# Fitting a nanobody to the HigB-1 toxin

The surface in question lies mostly near the N-terminus of HigB-1, a plasmid maintenance system killer protein from Neisseria zoodegmatis. It takes in loops, a short stretch of helix and neighbouring strands. The binder is a 115-residue nanobody (VHH). All structures and binding effects here come from computation, and none has been measured.

Target sequence: MIKSFKHKGLAIFFETGNKAGIQANHAEKLKLQLSALNRATSPRDVNAPGWQLHQLSGNLKDHWSIKVNGNWRITFRFNGNDVEVVDYQDYH

Starting nanobody: QVQLQESGGGLVQAGGSLRLSCAASGSVLSDAITTWYRQAPGKQREWVATMTDDGSIIYASSVEGRFTLSRDNAKNTVYLQMNSLKPEDTAVYYCNLFYDYWFYWGQGTQVTVSS

The predicted pose of the binder on its target:
């Protein structure tokens, strides 16, 4: 279950469907990815084709990344069965 | 740690009104995003309304024009004024707070609208 977001606009989109704080053309994929994250209990539960799941390195070693579109990614960490600090940003 | 307590639910006739309250521990509401959800038995939880931290308010289409969010920062309380109630508004209503990057939930308050 998602317990926290670092990105406010993504949190509002997750709760309400309001797109004002996200890239509007990402909405359908973000909905699928956030729904999967909310049900996930481990990183493998979000290892879907085309999502390019990978673990981050350095001081983000407990964090994971999945691709949204273009250079945009969702990053997050697990704490037991929960997902925390979900972020959404352009990684160019 | 933020704690939330909903109140103000009850039994009301169709066409009637109720005001729900969500009291938060601490002085957090001016920096928080507050959302009401509702859940009828055997149904998925439904988004009702959200007040963002900048004071913007958005409503679900099913309640727009009938429900009004407001906030009293001195009392650390958010209100959901529910007018023109219908039997389909019958549910447990939950307050949710997004504060300092975390979600907090209340216990819920029952609203029953009789025809």
């Amino acid at each position: 279950m998602i317990k926290s977001f670092k990105h406010k606009g993504l949190a509002i989109f997750f709760e309400t469907g309001n797109k004002a704080g996200i890239q509007a053309n990402h909405a359908e994929k973000l909905k699928l990815q956030l729904s999967a994250l909310n049900r996930a209990t481990s990183p493998r539960d979000v290892n879907a084709p085309g999502w390019q799941l990978h673990q981050l390195s350095g001081n983000l070693k407990d964090h994971w990344s999945i691709k949204v579109n273009g250079n945009w990614r969702i990053t997050f960490r697990f704490n037991g069965n929960d997902v925390e600090v979900v972020d959404y940003q352009d990684y160019h | 740690q933020v704690q939330l307590q909903e109140s103000g639910g009850g039994l009301v006739q169709a066409g009637g009104s109720l005001r729900l309250s969500c009291a938060a521990s601490g002085s957090v509401l001016s920096d928080a995003i507050t959302t009401w959800y509702r859940q009828a038995p055997g149904k998925q939880r439904e988004w009702v309304a959200t007040m963002t931290d900048d004071g913007s308010i958005i409503y679900a289409s099913s309640v727009e024009g009938r429900f009004t969010l407001s906030r009293d920062n001195a009392k650390n309380t958010v209100y959901l004024q529910m007018n023109s109630l219908k039997p389909e508004d019958t549910a447990v209503y939950y307050c949710n707070l997004f504060y300092d990057y975390w979600f907090y939930w209340g216990q819920g308050t029952q609203v029953t609208v009789s025809s």

Residues are numbered sequentially along each chain, with no antibody numbering scheme. Each step mutates the parent sequence, meaning the best design so far, and is compared with it. The first parent is the starting nanobody, which the model cannot place reliably on the target.

## Step 1: W102Q

Does W102Q, in CDR3, sacrifice binding strength?

Prediction: Yes, modelled strength falls. A large aromatic ring gives way to a polar amide, but neither version docks reliably, so no contact can be blamed. The parent sequence stays.

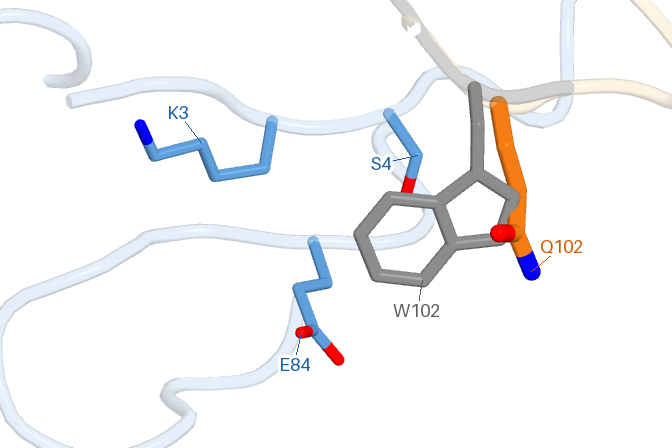
W102Q near target Lys3, Ser4 and Glu84, with the old side chain in gray, the new one in orange and target residues in blue. Throughout, dashed lines are the polar contacts of just the one model drawn; the text follows the consensus of the predictions, so the two can differ.

## Step 2: D54E

Should I prioritize D54E, in CDR2, when choosing which binders to make?

Prediction: No particular reason; expected binding is about the same. The longer glutamate keeps the negative charge and just reaches target Lys8. That marginal contact brings no clear benefit, and Asp54 remains.

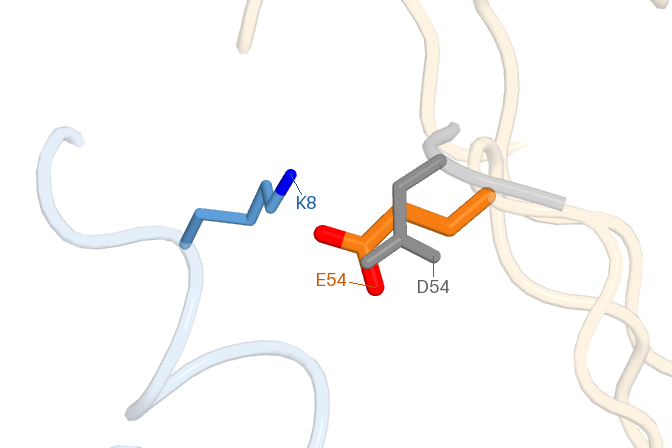
D54E beside target Lys8.

## Step 3: T35H/W102N

I'm tempted to drop T35H/W102N from the panel. Would that mean missing a better binder?

Prediction: No, drop it; computed binding declines. CDR1 gains a bulkier side chain while CDR3 loses an aromatic one. Docking is uncertain before and after, and the two effects cannot be separated.

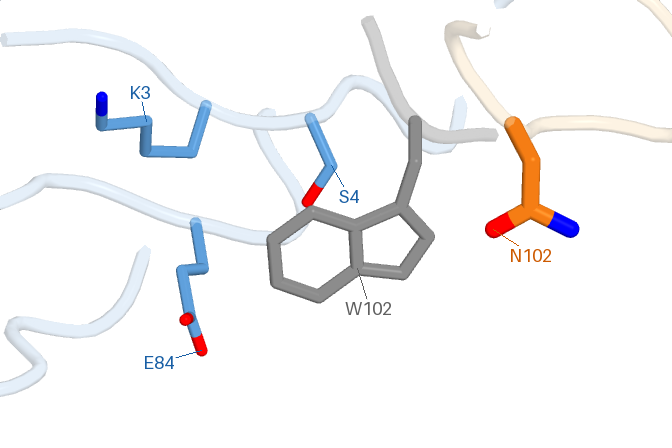
W102N with target Lys3, Ser4 and Glu84.

## Step 4: F98I/F103I

Does F98I/F103I strengthen how the binder holds onto the target?

Prediction: No, binding is expected to weaken. Both CDR3 positions stay hydrophobic but trade flat rings for branched chains. With no dependable placement, contacts offer no explanation, and the pair is discarded.

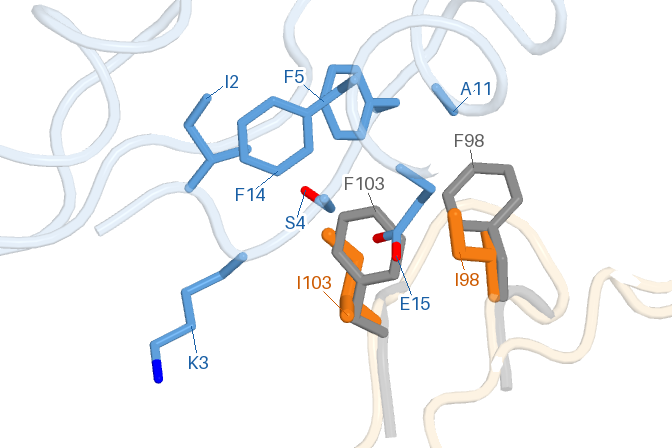
F98I and F103I with target residues including Lys3, Phe5, Ala11 and Glu15.

## Step 5: F103H

Does F103H sacrifice binding strength?

Prediction: Yes, some predicted strength is lost. Histidine keeps a ring at this CDR3 position, though a smaller and more polar one. The binder's placement remains unresolved, so the cause is unclear, and Phe103 stays.

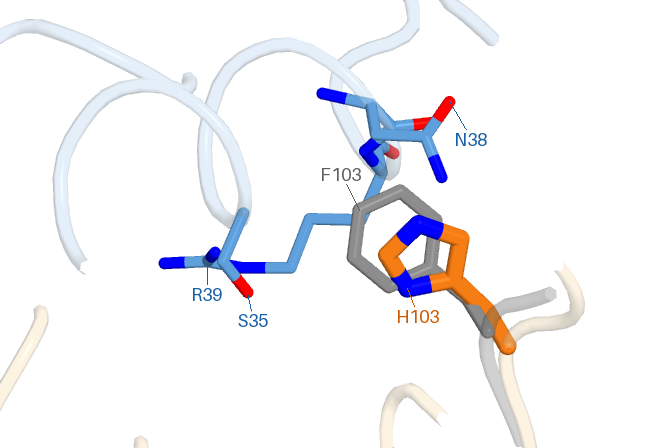
F103H near target Ser35, Asn38 and Arg39, with the old binder superimposed on the new pose.

## Step 6: I33S/D53N

Should I put I33S/D53N near the top of my list?

Prediction: No, deprioritize it; modelled binding falls. The pair removes a hydrophobic side chain from CDR1 and a negative charge from CDR2. Either could matter, but there is no trustworthy complex in which to check.

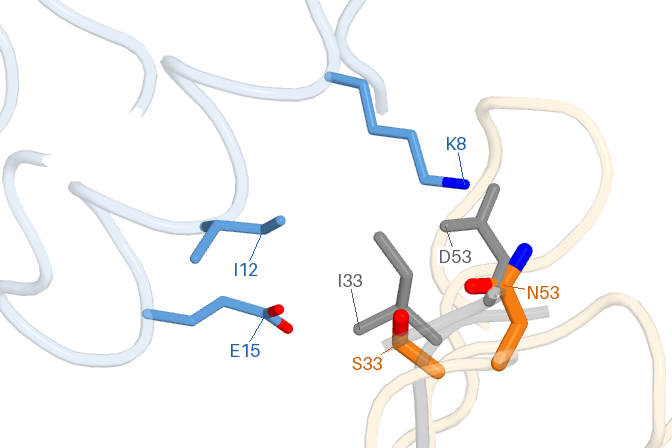
I33S and D53N with target Lys8, Ile12 and Glu15.

## Step 7: F98L

If I leave F98L off the panel, am I missing a better binder?

Prediction: Yes, keep it; it is predicted to bind better. The nanobody now has a credible placement, with Leu98 in CDR3 grazing Ala11 on the target's helix. So light a contact hardly explains the gain; perhaps leucine lets the loop settle more easily than phenylalanine does. F98L enters the parent sequence.

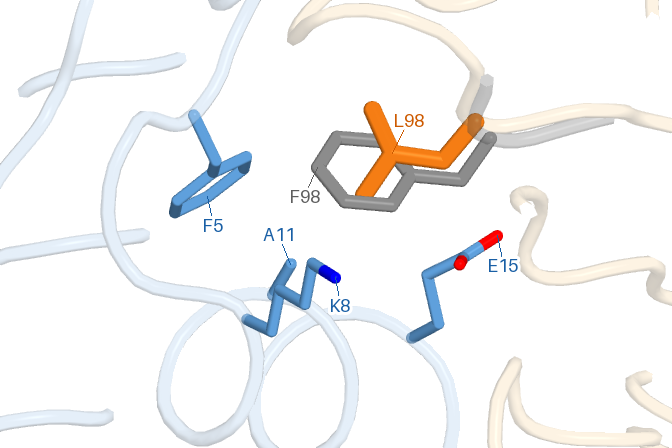
F98L with target Phe5, Lys8, Ala11 and Glu15.

## Step 8: W102N

Does W102N tighten the binder's hold on the target?

Prediction: No, computed binding gets much weaker. In the parent sequence, Trp102 lies against target Lys3, Ser4 and Glu84. With asparagine, the model can no longer position the binder. A broad indole ring can rest on the hydrocarbon portions of charged side chains, which a small amide probably cannot cover. Trp102 stays.

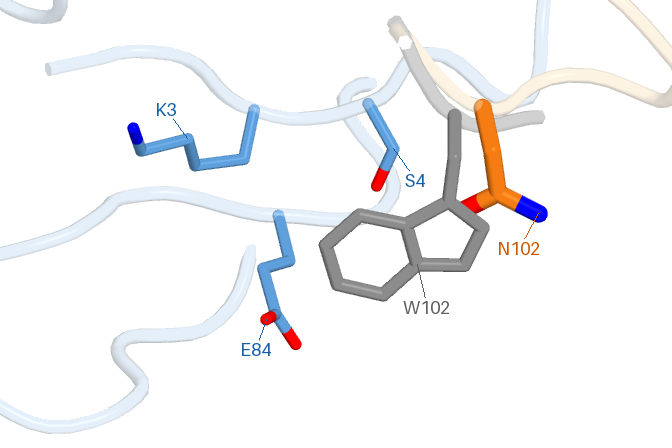
W102N among target Lys3, Ser4 and Glu84.

## Step 9: Y101W

Does Y101W, in CDR3, cost binding strength?

Prediction: No, modelled strength improves greatly. Tyr101 rests against target Lys6 and forms a backbone-to-backbone hydrogen bond with target Phe5. Tryptophan keeps both interactions and adds packing against target Phe5 and Val85. The extra hydrophobic contact is a likely source of the gain, and Y101W is carried forward.

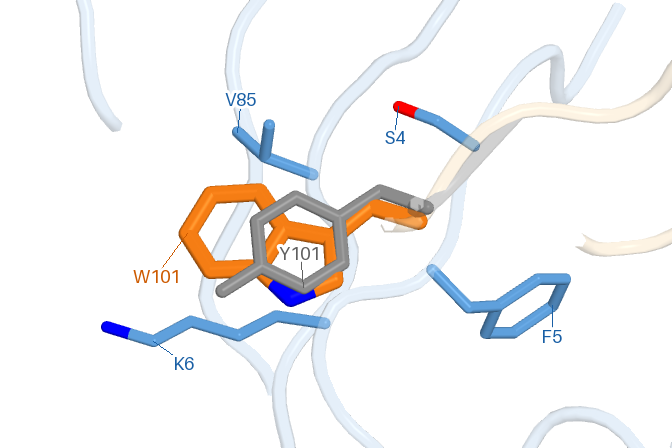
Y101W with target Ser4, Phe5, Lys6 and Val85.

## Step 10: T52S/N96W

Should I prioritize T52S/N96W for production?

Prediction: No, expected binding falls sharply. In the parent sequence, Thr52 in CDR2 leans on target Ile12, and Asn96 in CDR3 skims target Glu15. The variant has no reliable placement. Serine lacks threonine's methyl group and tryptophan may crowd the helix, but neither mutation is tested alone. Both are discarded.

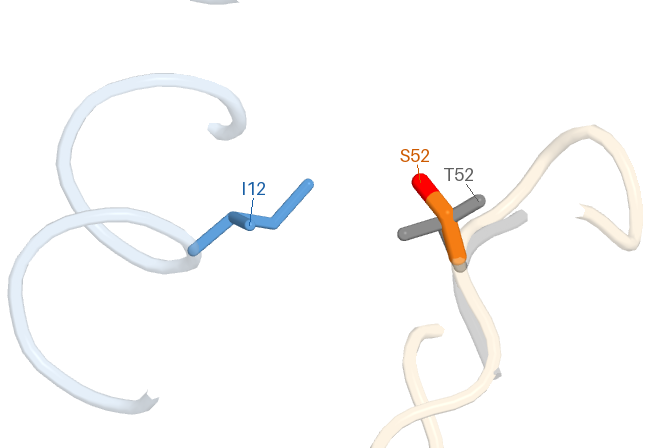
T52S beside target Ile12, with the variant overlaid on the earlier design's pose.

## Step 11: F103R

I'm tempted to skip F103R. Would I be passing up a better binder?

Prediction: No, skip it; predicted binding declines steeply. Phe103 nestles against target Lys3, Phe5 and Glu15 and shares a backbone hydrogen bond with Lys3. Arginine keeps the Lys3 and Phe5 interactions, reaches target Phe14, hydrogen-bonds to the backbone of target Ile2 and forms a salt bridge with Glu15.

Elsewhere, however, binder Thr35 loses its hydrogen bond to Glu15, and binder Thr52 comes away from target Ile12. Those losses may contribute, and the ring's shape may matter too. A new salt bridge need not improve the interface as a whole.

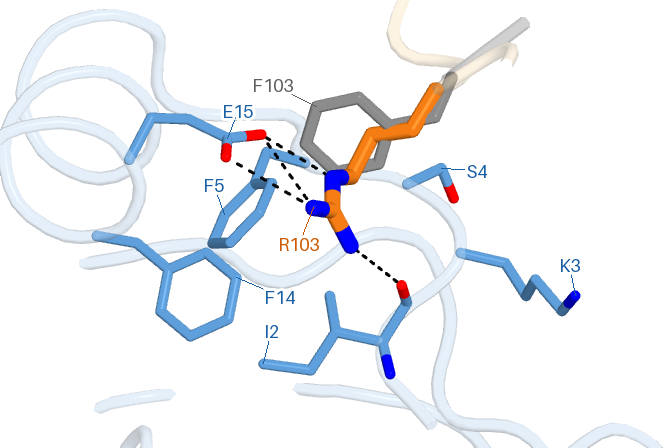
F103R with target Ile2, Lys3, Ser4, Phe5, Phe14 and Glu15.

## Step 12: F103L

Does F103L strengthen the binder's grip?

Prediction: No, modelled binding is far weaker. The contacts of Phe103 with target Lys3, Phe5 and Glu15 give way to an uncertain placement. Leucine is hydrophobic too, so that property alone seems insufficient here. Phe103 is retained.

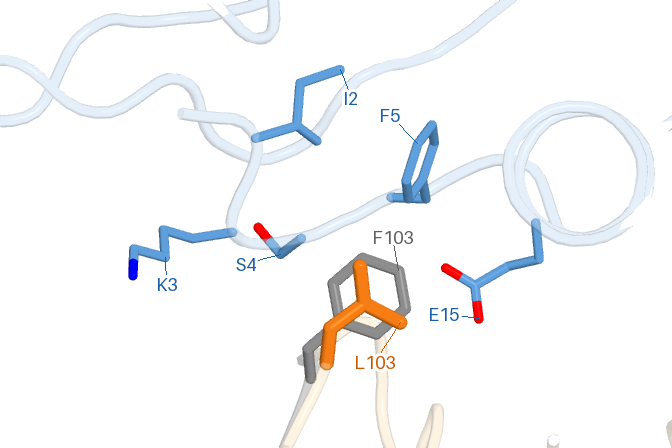
F103L with target Ile2, Lys3, Ser4, Phe5 and Glu15.

## Step 13: L98P/F103P

Does L98P/F103P sacrifice binding strength?

Prediction: Yes, computed strength drops heavily. In the parent sequence, Leu98 brushes target Phe5 and Ala11, while the backbone of Phe103 pairs with target Lys3. The variant cannot be docked with confidence. Proline restricts the backbone and has no amide hydrogen to donate, so either mutation could disrupt CDR3. Neither is kept.

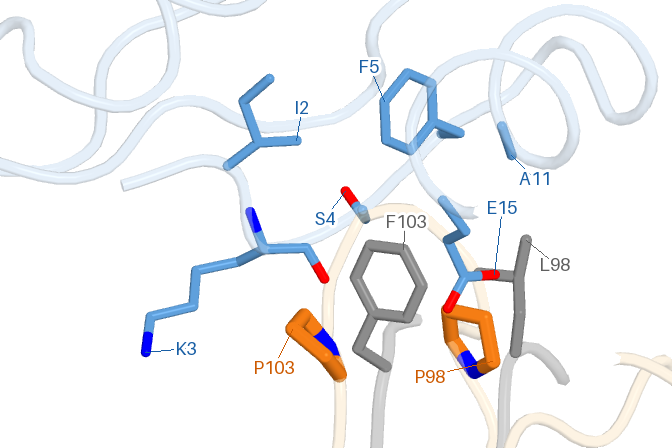
L98P and F103P near target Lys3, Phe5, Ala11 and Glu15, with the variant overlaid on the earlier design's pose.

## Step 14: F103M

Should F103M be among the first binders I make?

Prediction: No, deprioritize it; expected binding falls a long way. Methionine touches the same target residues as phenylalanine and keeps the backbone bond to Lys3. Binder Tyr37, in the framework, even gains packing against target Glu15. These contacts do not explain the loss, though a rigid, flat ring may fit better than a flexible chain. The parent sequence stands.

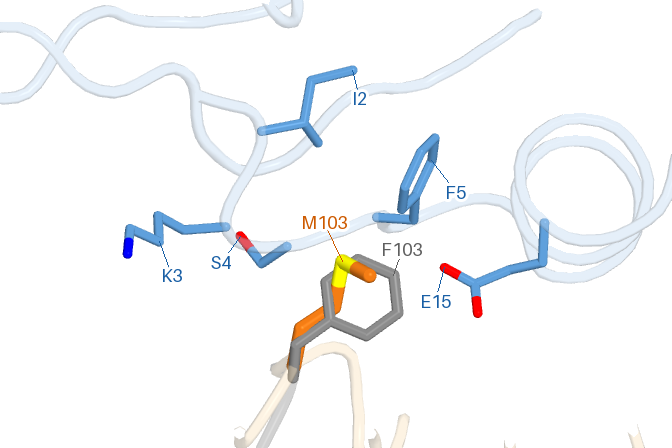
F103M with target Ile2, Lys3, Ser4, Phe5 and Glu15.

## Step 15: D31E/W101I

Would dropping D31E/W101I from the panel mean missing a better binder?

Prediction: Yes, keep it; it binds better in the model. In CDR1, Asp31 only grazes target Lys8, and Glu31 has no lasting contact with the target. Ile101 keeps the backbone bond to target Phe5 and the packing against Phe5 and Lys6, giving up target Val85 while gaining Ser4. Binder Phe103 also picks up target Ile2.

The compact isoleucine may let CDR3 sit closer to the target's N-terminal stretch, but neither mutation is isolated, so the credit belongs to the pair. Both enter the parent sequence.

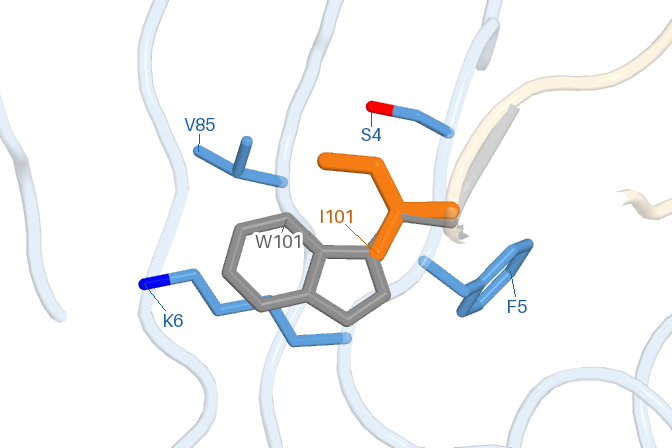
W101I with target Ser4, Phe5, Lys6 and Val85.

## Step 16: I101L/W102N

Does I101L/W102N strengthen how the binder holds on?

Prediction: No, binding is predicted to weaken greatly. Leu101 keeps the backbone bond and the contacts with target Phe5 and Lys6, but exchanges Ser4 for Lys8. Asn102 only skims target Lys3 and Ser4 and misses Glu84, all of which tryptophan covers. Binder Thr52 also leaves target Ile12. The loss agrees with step 8, though leucine may share the blame, and the pair is set aside.

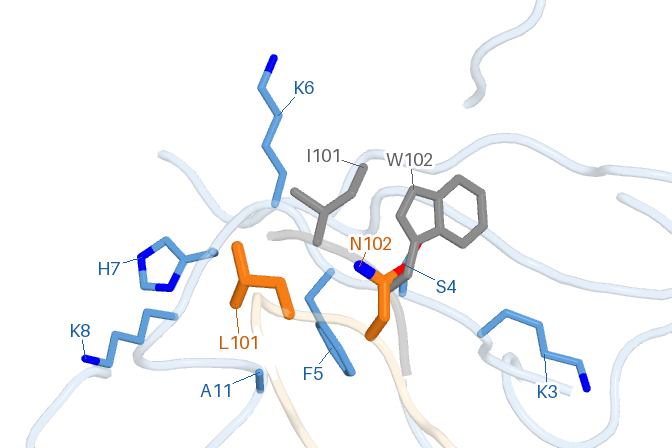
I101L and W102N with target residues including Lys3, Ser4, Phe5, Lys6 and Lys8.

## Step 17: I101G/F103Q

Does I101G/F103Q give up binding strength?

Prediction: Yes, much of the modelled strength is lost. Ile101 and Phe103 together cover the target from Ile2 to Lys6, along with Glu15, and the variant has no dependable placement. Glycine removes a side chain and loosens the loop, while glutamine replaces a ring with a polar group. Their separate effects are unknown, and neither is kept.

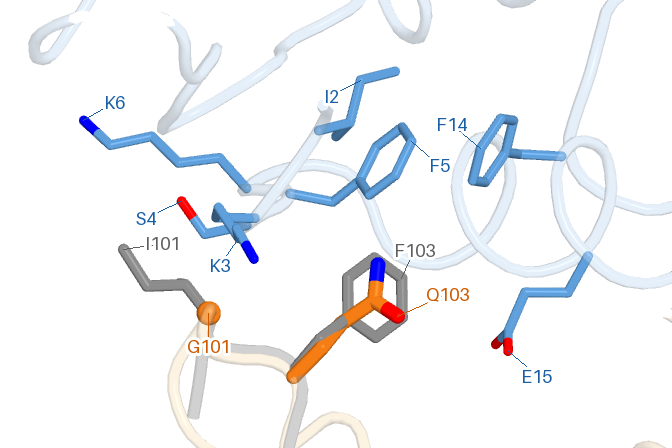
I101G and F103Q near target Ile2 to Lys6, Phe14 and Glu15, with the variant overlaid on the earlier design's pose.

## Step 18: I101L

Should I prioritize I101L on its own?

Prediction: No, computed binding falls sharply. Leucine keeps the backbone bond to target Phe5 but loses isoleucine's packing against target Ser4, Phe5 and Lys6. The two side chains are isomers, differing in where they branch, which suggests that shape matters here beyond size or hydrophobicity. Ile101 stays.

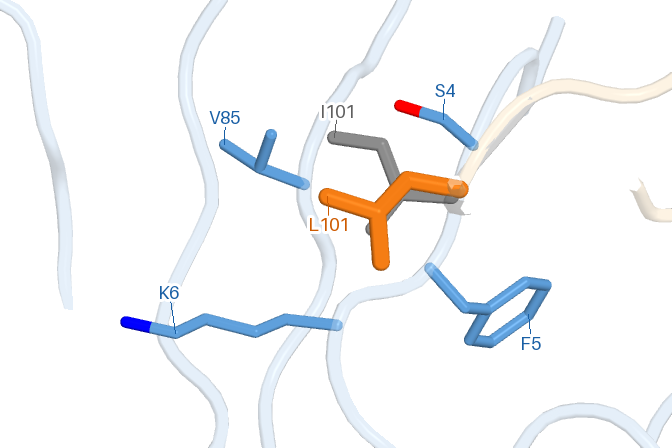
I101L with target Ser4, Phe5, Lys6 and Val85.

## The resulting design

The best design comes from step 15 and differs from the start by D31E/F98L/Y101I. It is predicted to bind far better than the starting nanobody, and its modelled interface is well defined.

Final sequence: QVQLQESGGGLVQAGGSLRLSCAASGSVLSEAITTWYRQAPGKQREWVATMTDDGSIIYASSVEGRFTLSRDNAKNTVYLQMNSLKPEDTAVYYCNLLYDIWFYWGQGTQVTVSS

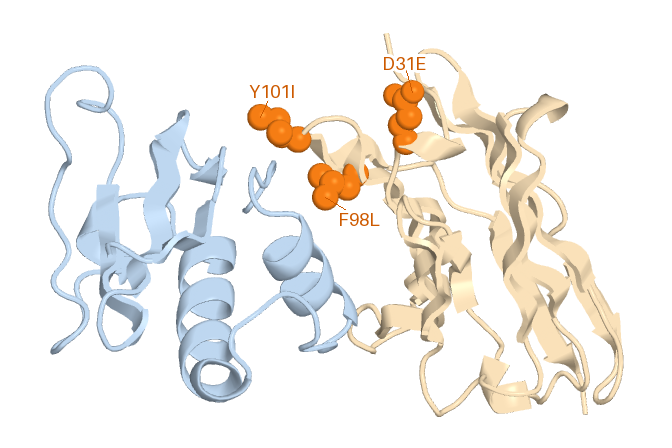
The final complex, with the target in pale blue, the binder in pale orange and the side chains that differ from the start as orange spheres.

## What this target wants from a binder

The predictions favor a CDR3 that runs along the target's N-terminal stretch, with the backbones of binder positions 101 and 103 hydrogen-bonded to target Phe5 and Lys3. Position 101 wants a hydrophobic side chain that fits against Phe5 and Lys6: tryptophan outperforms tyrosine, and isoleucine, alongside Glu31, does best. Position 102 favors tryptophan across target Lys3, Ser4 and Glu84. Position 103 favors phenylalanine against target Ile2, Lys3, Phe5 and Glu15. At the lightly contacting position 98, leucine is preferred to phenylalanine.

The rest of the modelled interface centres on the target's helix, though these contacts are not tested by single mutations. Binder Ile33 and Thr52 supply nonpolar surface for target Ile12, and Ile33 also meets target Lys8, which forms a salt bridge with binder Asp53. The hydroxyls of binder Thr35 and Tyr37 hydrogen-bond to target Glu15. Binder Trp47 and Thr50 cover target Thr16, and binder Ile58 rests on target Asn18.

The predictions argue against leucine at 101, polar amides at 102, and histidine, arginine, leucine or methionine at 103. They also discourage the tested combinations that put proline or glycine into CDR3.